Student: The target is the cytochrome c-type biogenesis protein H Ig-like domain-containing protein from Halobacteriovoraceae.

Target sequence: MNIIKLSILSVIMYAAFSVQAESLSGIVNIKGKVPKGTLYIFAKKFGSAMPMPLAVQRIESPKYPVKFMLDESKKMIPSIPFKGPFVIVARISPSGSAMDKTGVEVKTSKPISLGAKDIQLTLIGNQ

Starting minibinder: MIEELDEKYEKYKEKFKELGLSDEEFDEFYKYLKEDKNPKEKKIALELMFYDMDEEFPEEIKEIL

Structure prediction before any mutation:
Amino acid sequence: MNIIKLSILSVIMYAAFSVQAESLSGIVNIKGKVPKGTLYIFAKKFGSAMPMPLAVQRIESPKYPVKFMLDESKKMIPSIPFKGPFVIVARISPSGSAMDKTGVEVKTSKPISLGAKDIQLTLIGNQ
Amino acid sequence: MIEELDEKYEKYKEKFKELGLSDEEFDEFYKYLKEDKNPKEKKIALELMFYDMDEEFPEEIKEIL
Repeated sequence: MNIIKLSILSVIMYAAFSVQAESLSGIVNIKGKVPKGTLYIFAKKFGSAMPMPLAVQRIESPKYPVKFMLDESKKMIPSIPFKGPFVIVARISPSGSAMDKTGVEVKTSKPISLGAKDIQLTLIGNQ
Repeated sequence: MIEELDEKYEKYKEKFKELGLSDEEFDEFYKYLKEDKNPKEKKIALELMFYDMDEEFPEEIKEIL
């Protein structure tokens, strides 16, 4: 194989690395006894009074640790940009309803930028 | 159903104004509320919203879902 063919293959590989900047990902874990139920993981706008979540992931039978990814495919309102800064919320609903206030939740404390990876959220039970 | 939402427009506008939303932000939300889209996903988003507002889920919105 000549040197020119090797160089073309390398360029193609580098191009594949450039497609990933538009998501939020991380892990939800637990500490102590948390109730069983549906896990809602969602992004809200940091520093905004807007109550509507920007993106939501729903997991009916979570197995901790739970890996999550929020991106355009999980966007709730198509006309609202999926841009940071964000608050990421993890919330357990024992009944499965998103209105259920009997579960537990945790939120990120610092603003989260689009493209953030390894977001760590820990639901703390026995409250 | 959509006509009931229009009758409640000023009510929801006032609530969102109290939360600090601009008129433009409210208009985008109200447009979303009226869209004929996946009702299961819409219901989840609205339930998460009303949870955070510490409000009961309105009957007139249940009727469009």

All structures and binding outcomes here are computed, not measured.

The first mutant is A45L. The binder's A45, in helix 3, touches target M52 and M76. Is this an improvement or a regression?

Tutor: A large predicted improvement, and it carries forward. Leucine meets target P53, M76 and I77, probably filling a hydrophobic space that alanine leaves open.

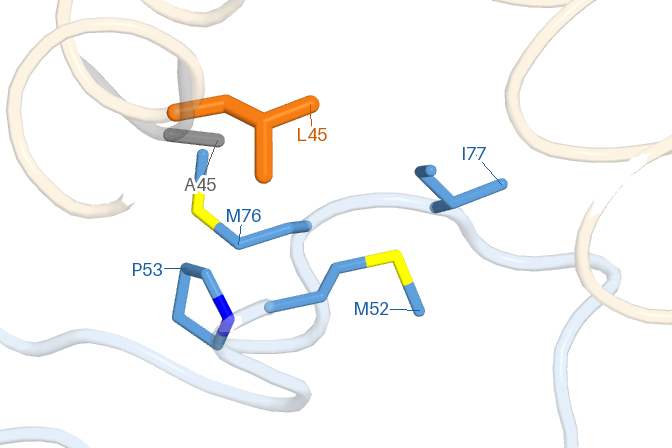
A45L, with the old side chain gray, the new one orange, and target M52, P53, M76 and I77 blue. Here and below, any dashes link polar atoms that lie close in one sampled model; a bond that most other predictions lack is treated as absent in the text.

Student: Next come E25R and L45I. In helix 2, E25 forms a salt bridge with target K45 and touches I80, while L45 has the contacts just described. Keep, cut, or indifferent?

Tutor: Cut; predicted binding falls far below the best design so far. Isoleucine retains leucine's partners, but arginine leaves target K45 for S79, I80 and P81. The lost charge pair may matter, as may isoleucine's branching.

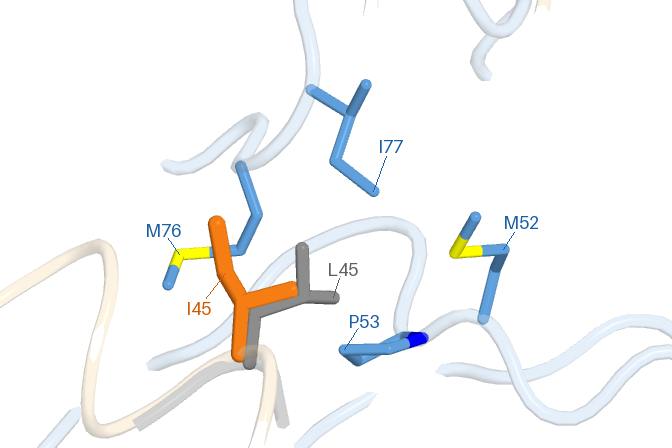
L45I beside target M52, P53, M76 and I77.

Student: Would F29E with E47Q make a stronger or weaker candidate? F29, in helix 2, rests on target M52 and I77. E47, in helix 3, lies along target S97, A98 and M99, hydrogen bonding to A98's backbone.

Tutor: Much weaker, the prediction suggests. E29 bonds to target S79 but leaves M52, and Q47 loses the backbone bond. Either loss could be responsible.

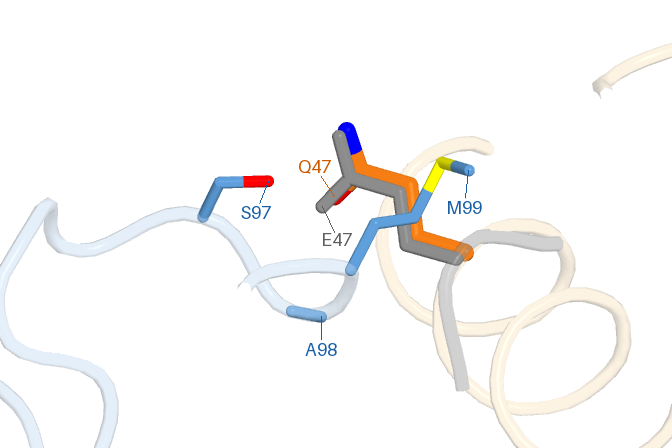
E47Q beside target S97, A98 and M99.

Student: Do E25K, E28P and M49Q improve binding or set it back? E25 pairs with target K45, E28 bonds to target S79, and M49, in helix 3, touches target P51 and M52.

Tutor: A large predicted setback. The salt bridge and the S79 bond disappear, and Q49 shifts to target M50, M52 and P53. Proline may also strain helix 2.

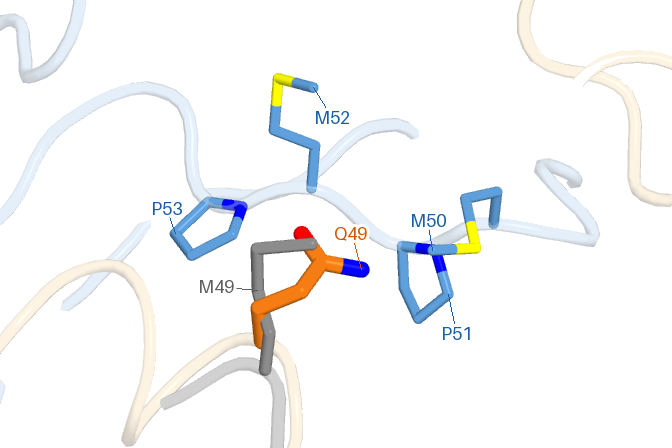
M49Q beside target M50, P51, M52 and P53.

Student: What is your call on M49Q alone, replacing that methionine against target P51 and M52?

Tutor: Cut; modelled binding worsens, though less than with all three substitutions. Glutamine holds target P51 but loses M52, suggesting that a polar amide suits this greasy patch poorly.

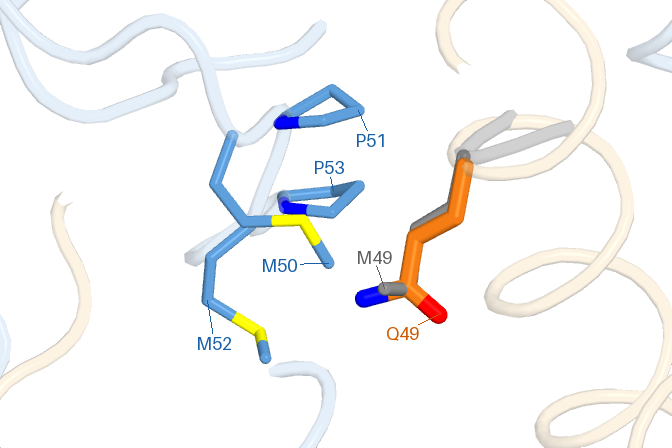
M49Q alone, near target P51 and M52.

Student: Stronger or weaker with G20Q, E47F and L65A? The backbone of loop residue G20 bonds to target K45, E47 bonds to target A98, and the terminal L65 touches target M99.

Tutor: Far weaker, by prediction. Q20 only grazes target A49, F47 stays against target A98 and M99 without the hydrogen bond, and A65 has no stable partner. The blame cannot be divided.

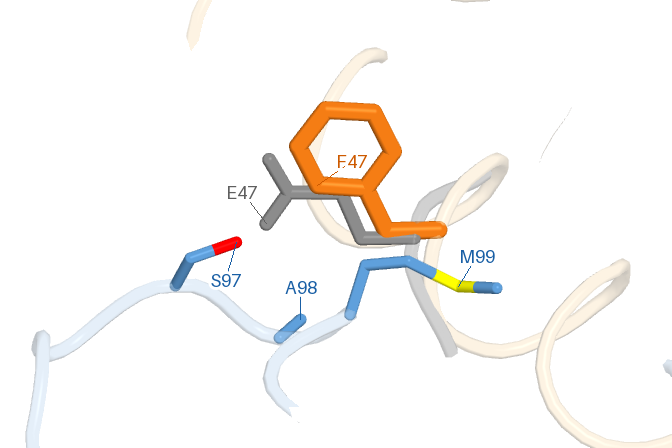
E47F beside target S97, A98 and M99.

Student: Are L21S, E25K and E41G an improvement or a regression? Loop residue L21 touches target M50 and M52, E25 pairs with target K45, and E41, in helix 3, brushes target M76.

Tutor: A large computed regression. Serine retains only target M50, lysine loses the salt bridge, and glycine still skims target M76. Reduced hydrophobic contact and a positive charge near target K45 are both plausible causes.

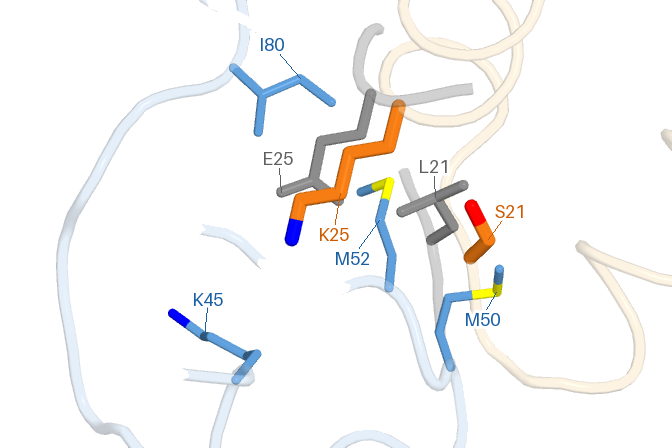
L21S and E25K with target K45, M50, M52 and I80.

Student: Keep or cut E47P, which replaces just the glutamate bonded to target A98?

Tutor: Cut; predicted binding drops sharply. Proline touches target A98 and M99 but loses S97 and the hydrogen bond. It may also distort helix 3, so this does not isolate the bond's value.

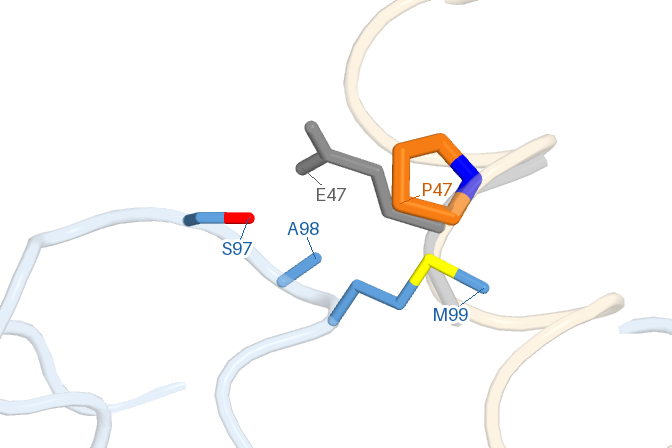
E47P beside target S97, A98 and M99.

Student: Would E25K with E47D be stronger or weaker? They replace the partners of target K45 and A98.

Tutor: Much weaker, in the prediction. K25 loses the salt bridge, and D47 loses the backbone bond despite keeping its charge. Glutamate's reach may matter at position 47, although the accompanying substitution clouds that inference.

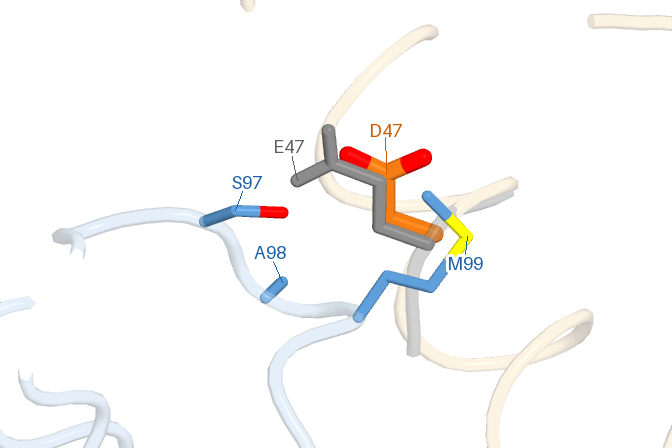
E47D beside target S97, A98 and M99.

Student: Are M49F and D52W a step forward or back? M49 sits against target P51 and M52. The binder's D52, also in helix 3, forms salt bridges with target K44 and R91, close to the negative E105.

Tutor: A long step back in predicted binding. The binder cannot be placed reliably, so its new contacts are unknown. Two bulky rings might crowd the interface, and tryptophan cannot form those salt bridges.

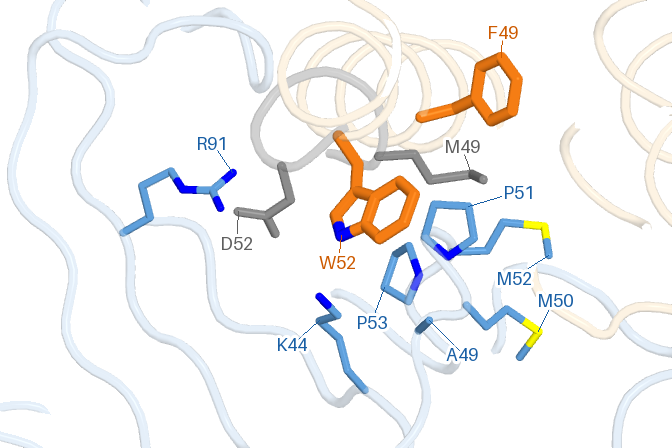
D52W and M49F with target K44, P51, M52 and R91.

Student: Give me a call on L21M with D52E. L21 touches target M50 and M52, and D52 pairs with target K44 and R91.

Tutor: Keep both; predicted binding improves, making this the best design so far. Those contacts persist, E52 avoids the close approach to target E105, and binder D54 gains a salt bridge with target K101. Less repulsion may help, but methionine could contribute too.

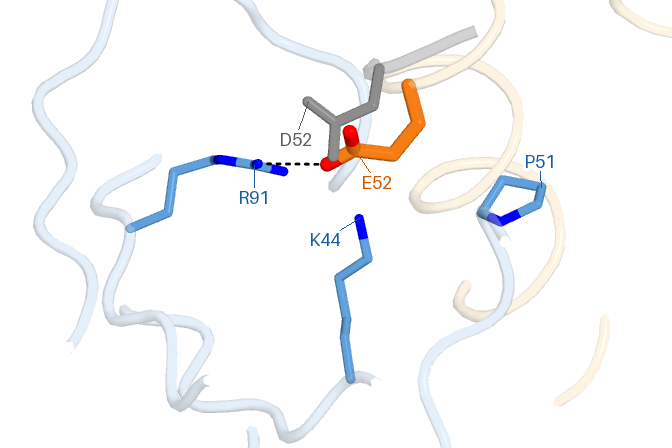
D52E beside target K44, P51 and R91.

Student: Stronger or weaker with G20E, E28K and F57I? G20 bonds through its backbone to target K45, E28 contacts target S79 and I80, and loop residue F57 has no lasting contact.

Tutor: Stronger, as modelled, so all three carry forward. E20 bonds to target S48 and touches A49, K28 bonds to the backbone of target S79, and I57 reaches target M99. Any of these could supply the gain.

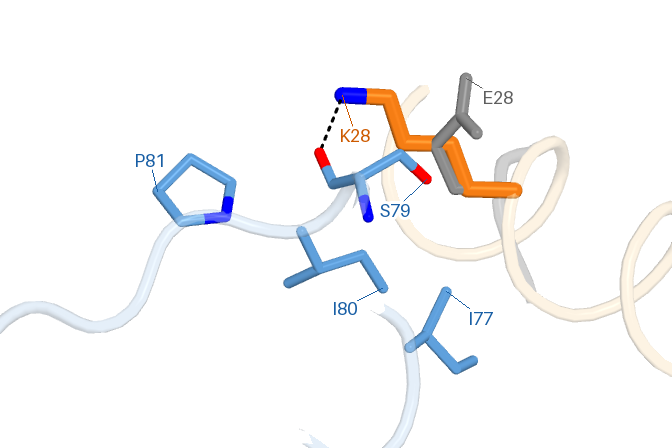
E28K beside target I77, S79, I80 and P81.

Student: Are L19Y and Y32F an improvement or a regression? L19, in helix 1, touches target P51 and shares a backbone hydrogen bond with M50. Y32, in helix 2, leans on target I77.

Tutor: Neither; predicted binding is on par, and neither substitution is adopted. The same contacts remain, suggesting that position 32 can do without its hydroxyl.

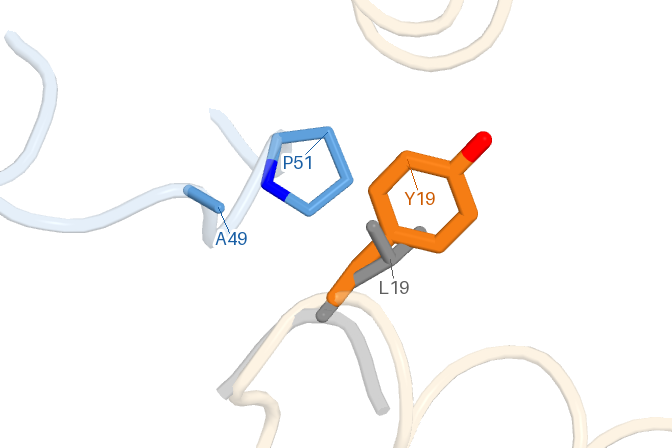
L19Y beside target A49 and P51.

Student: And L19Y alone, at that contact with target M50 and P51: keep, cut, or indifferent?

Tutor: Indifferent; computed binding is flat, so leucine stays. Tyrosine preserves both contacts, probably because either side chain can cover the proline and the hydrogen bond needs only backbone atoms.

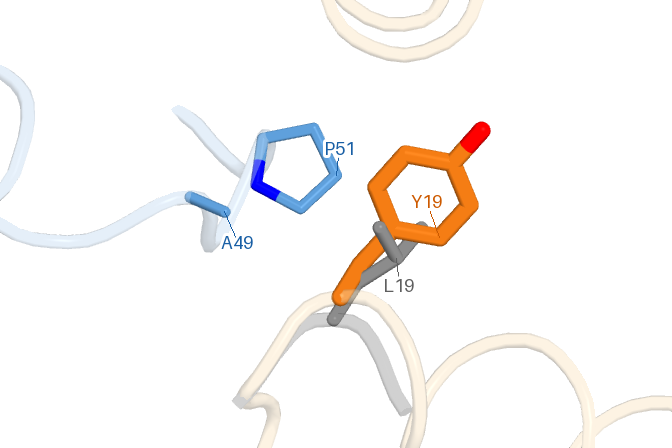
L19Y alone, near target A49 and P51.

Student: Would E20R be stronger or weaker? E20 bonds to target S48 and touches A49.

Tutor: It is expected to be far weaker. Arginine retains target A49 but loses the S48 bond. That loss, perhaps with repulsion from target K45, is a likely explanation.

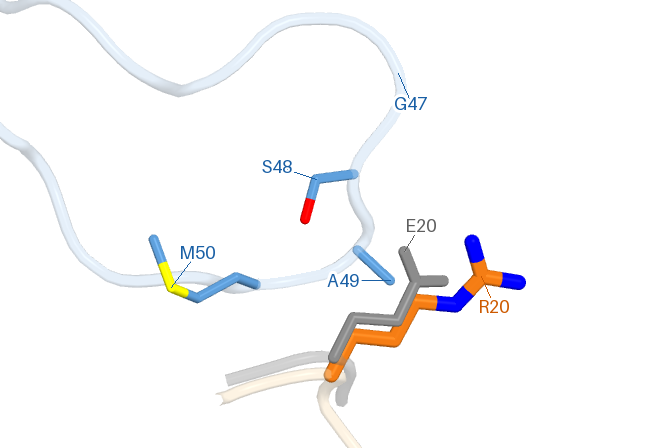
E20R beside target G47, S48, A49 and M50.

Student: Does E20R with K28D and I44L advance on the best design so far, or fall behind? E20 bonds to target S48, K28 to the backbone of target S79, and I44, in helix 3, touches target Y40.

Tutor: It falls behind in predicted binding, though less than E20R alone. R20 makes only glancing contacts, D28 bonds to target S79, and L44 adds target V56. The two extra substitutions may partly compensate, but their effects cannot be separated.

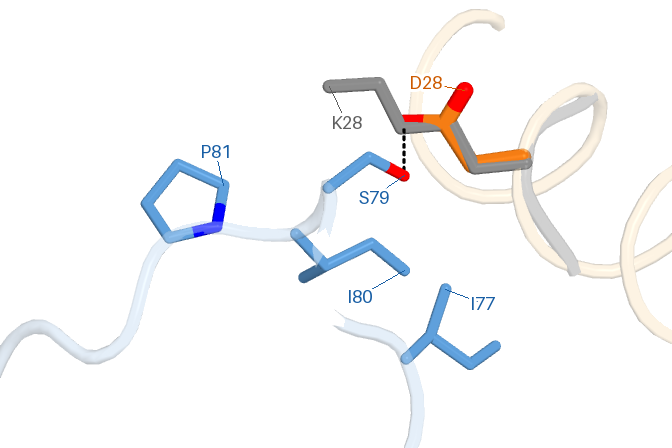
K28D beside target I77, S79, I80 and P81.

Student: Keep or cut F16Y with L45D? F16, in helix 1, rests on target P51, and L45 on target P53, M76 and I77.

Tutor: Cut; modelled binding worsens greatly and the binder shifts. Y16 moves to target M50, while D45 retains only target M76. A charge in this hydrophobic site is the likelier culprit, though it is not tested alone.

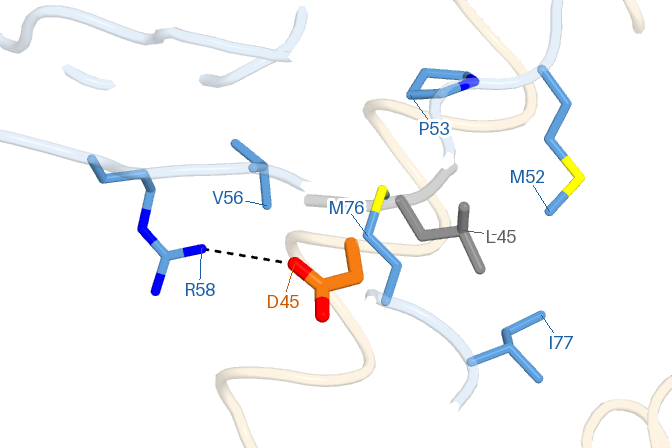
L45D with target M52, P53, V56, R58, M76 and I77.

Student: Which design is best overall?

Tutor: The one combining G20E, L21M, E28K, A45L, D52E and F57I. It has a confidently modelled interface and is predicted to bind far better than the start.

Final sequence: MIEELDEKYEKYKEKFKELEMSDEEFDKFYKYLKEDKNPKEKKILLELMFYEMDEEIPEEIKEIL

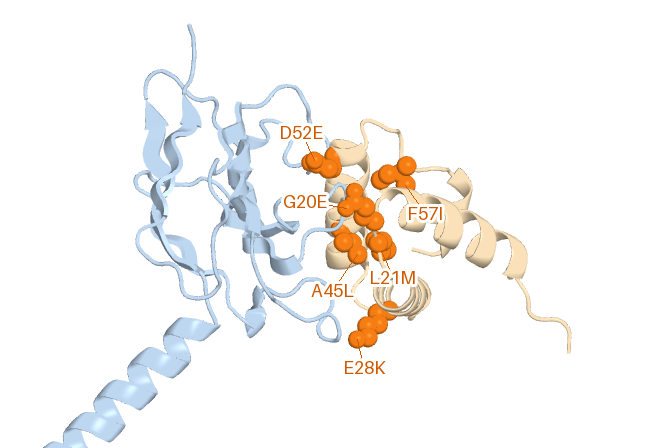
The final complex, with the target pale blue, the binder pale orange, and side chains that differ from the start as orange spheres.

Student: What does this target want from a binder?

Tutor: The predictions favor a hydrophobic face on helix 3. The clearest evidence is for leucine at 45, against target P53, M76 and I77, and methionine at 49, against target P51 and M52. Binder F29 and M21 extend that surface. Binder L48, against target F42, P53, V56 and A98, and binder Y51, against target R91 and M99 to K101, also look central, but are never varied.

Around this core, they favor glutamates: at 20 for target S48, at 25 for K45, at 47 for the A98 backbone, and at 52 for K44. The evidence for 25 and 52 comes only from combined substitutions. Position 19 accepts leucine or tyrosine.

They disfavor arginine at 20, proline at 47 and glutamine at 49. With less certainty about individual causes, they also argue against positive charge at 25, acidic residues at 29 or 45, and bulky rings at 49 and 52 together.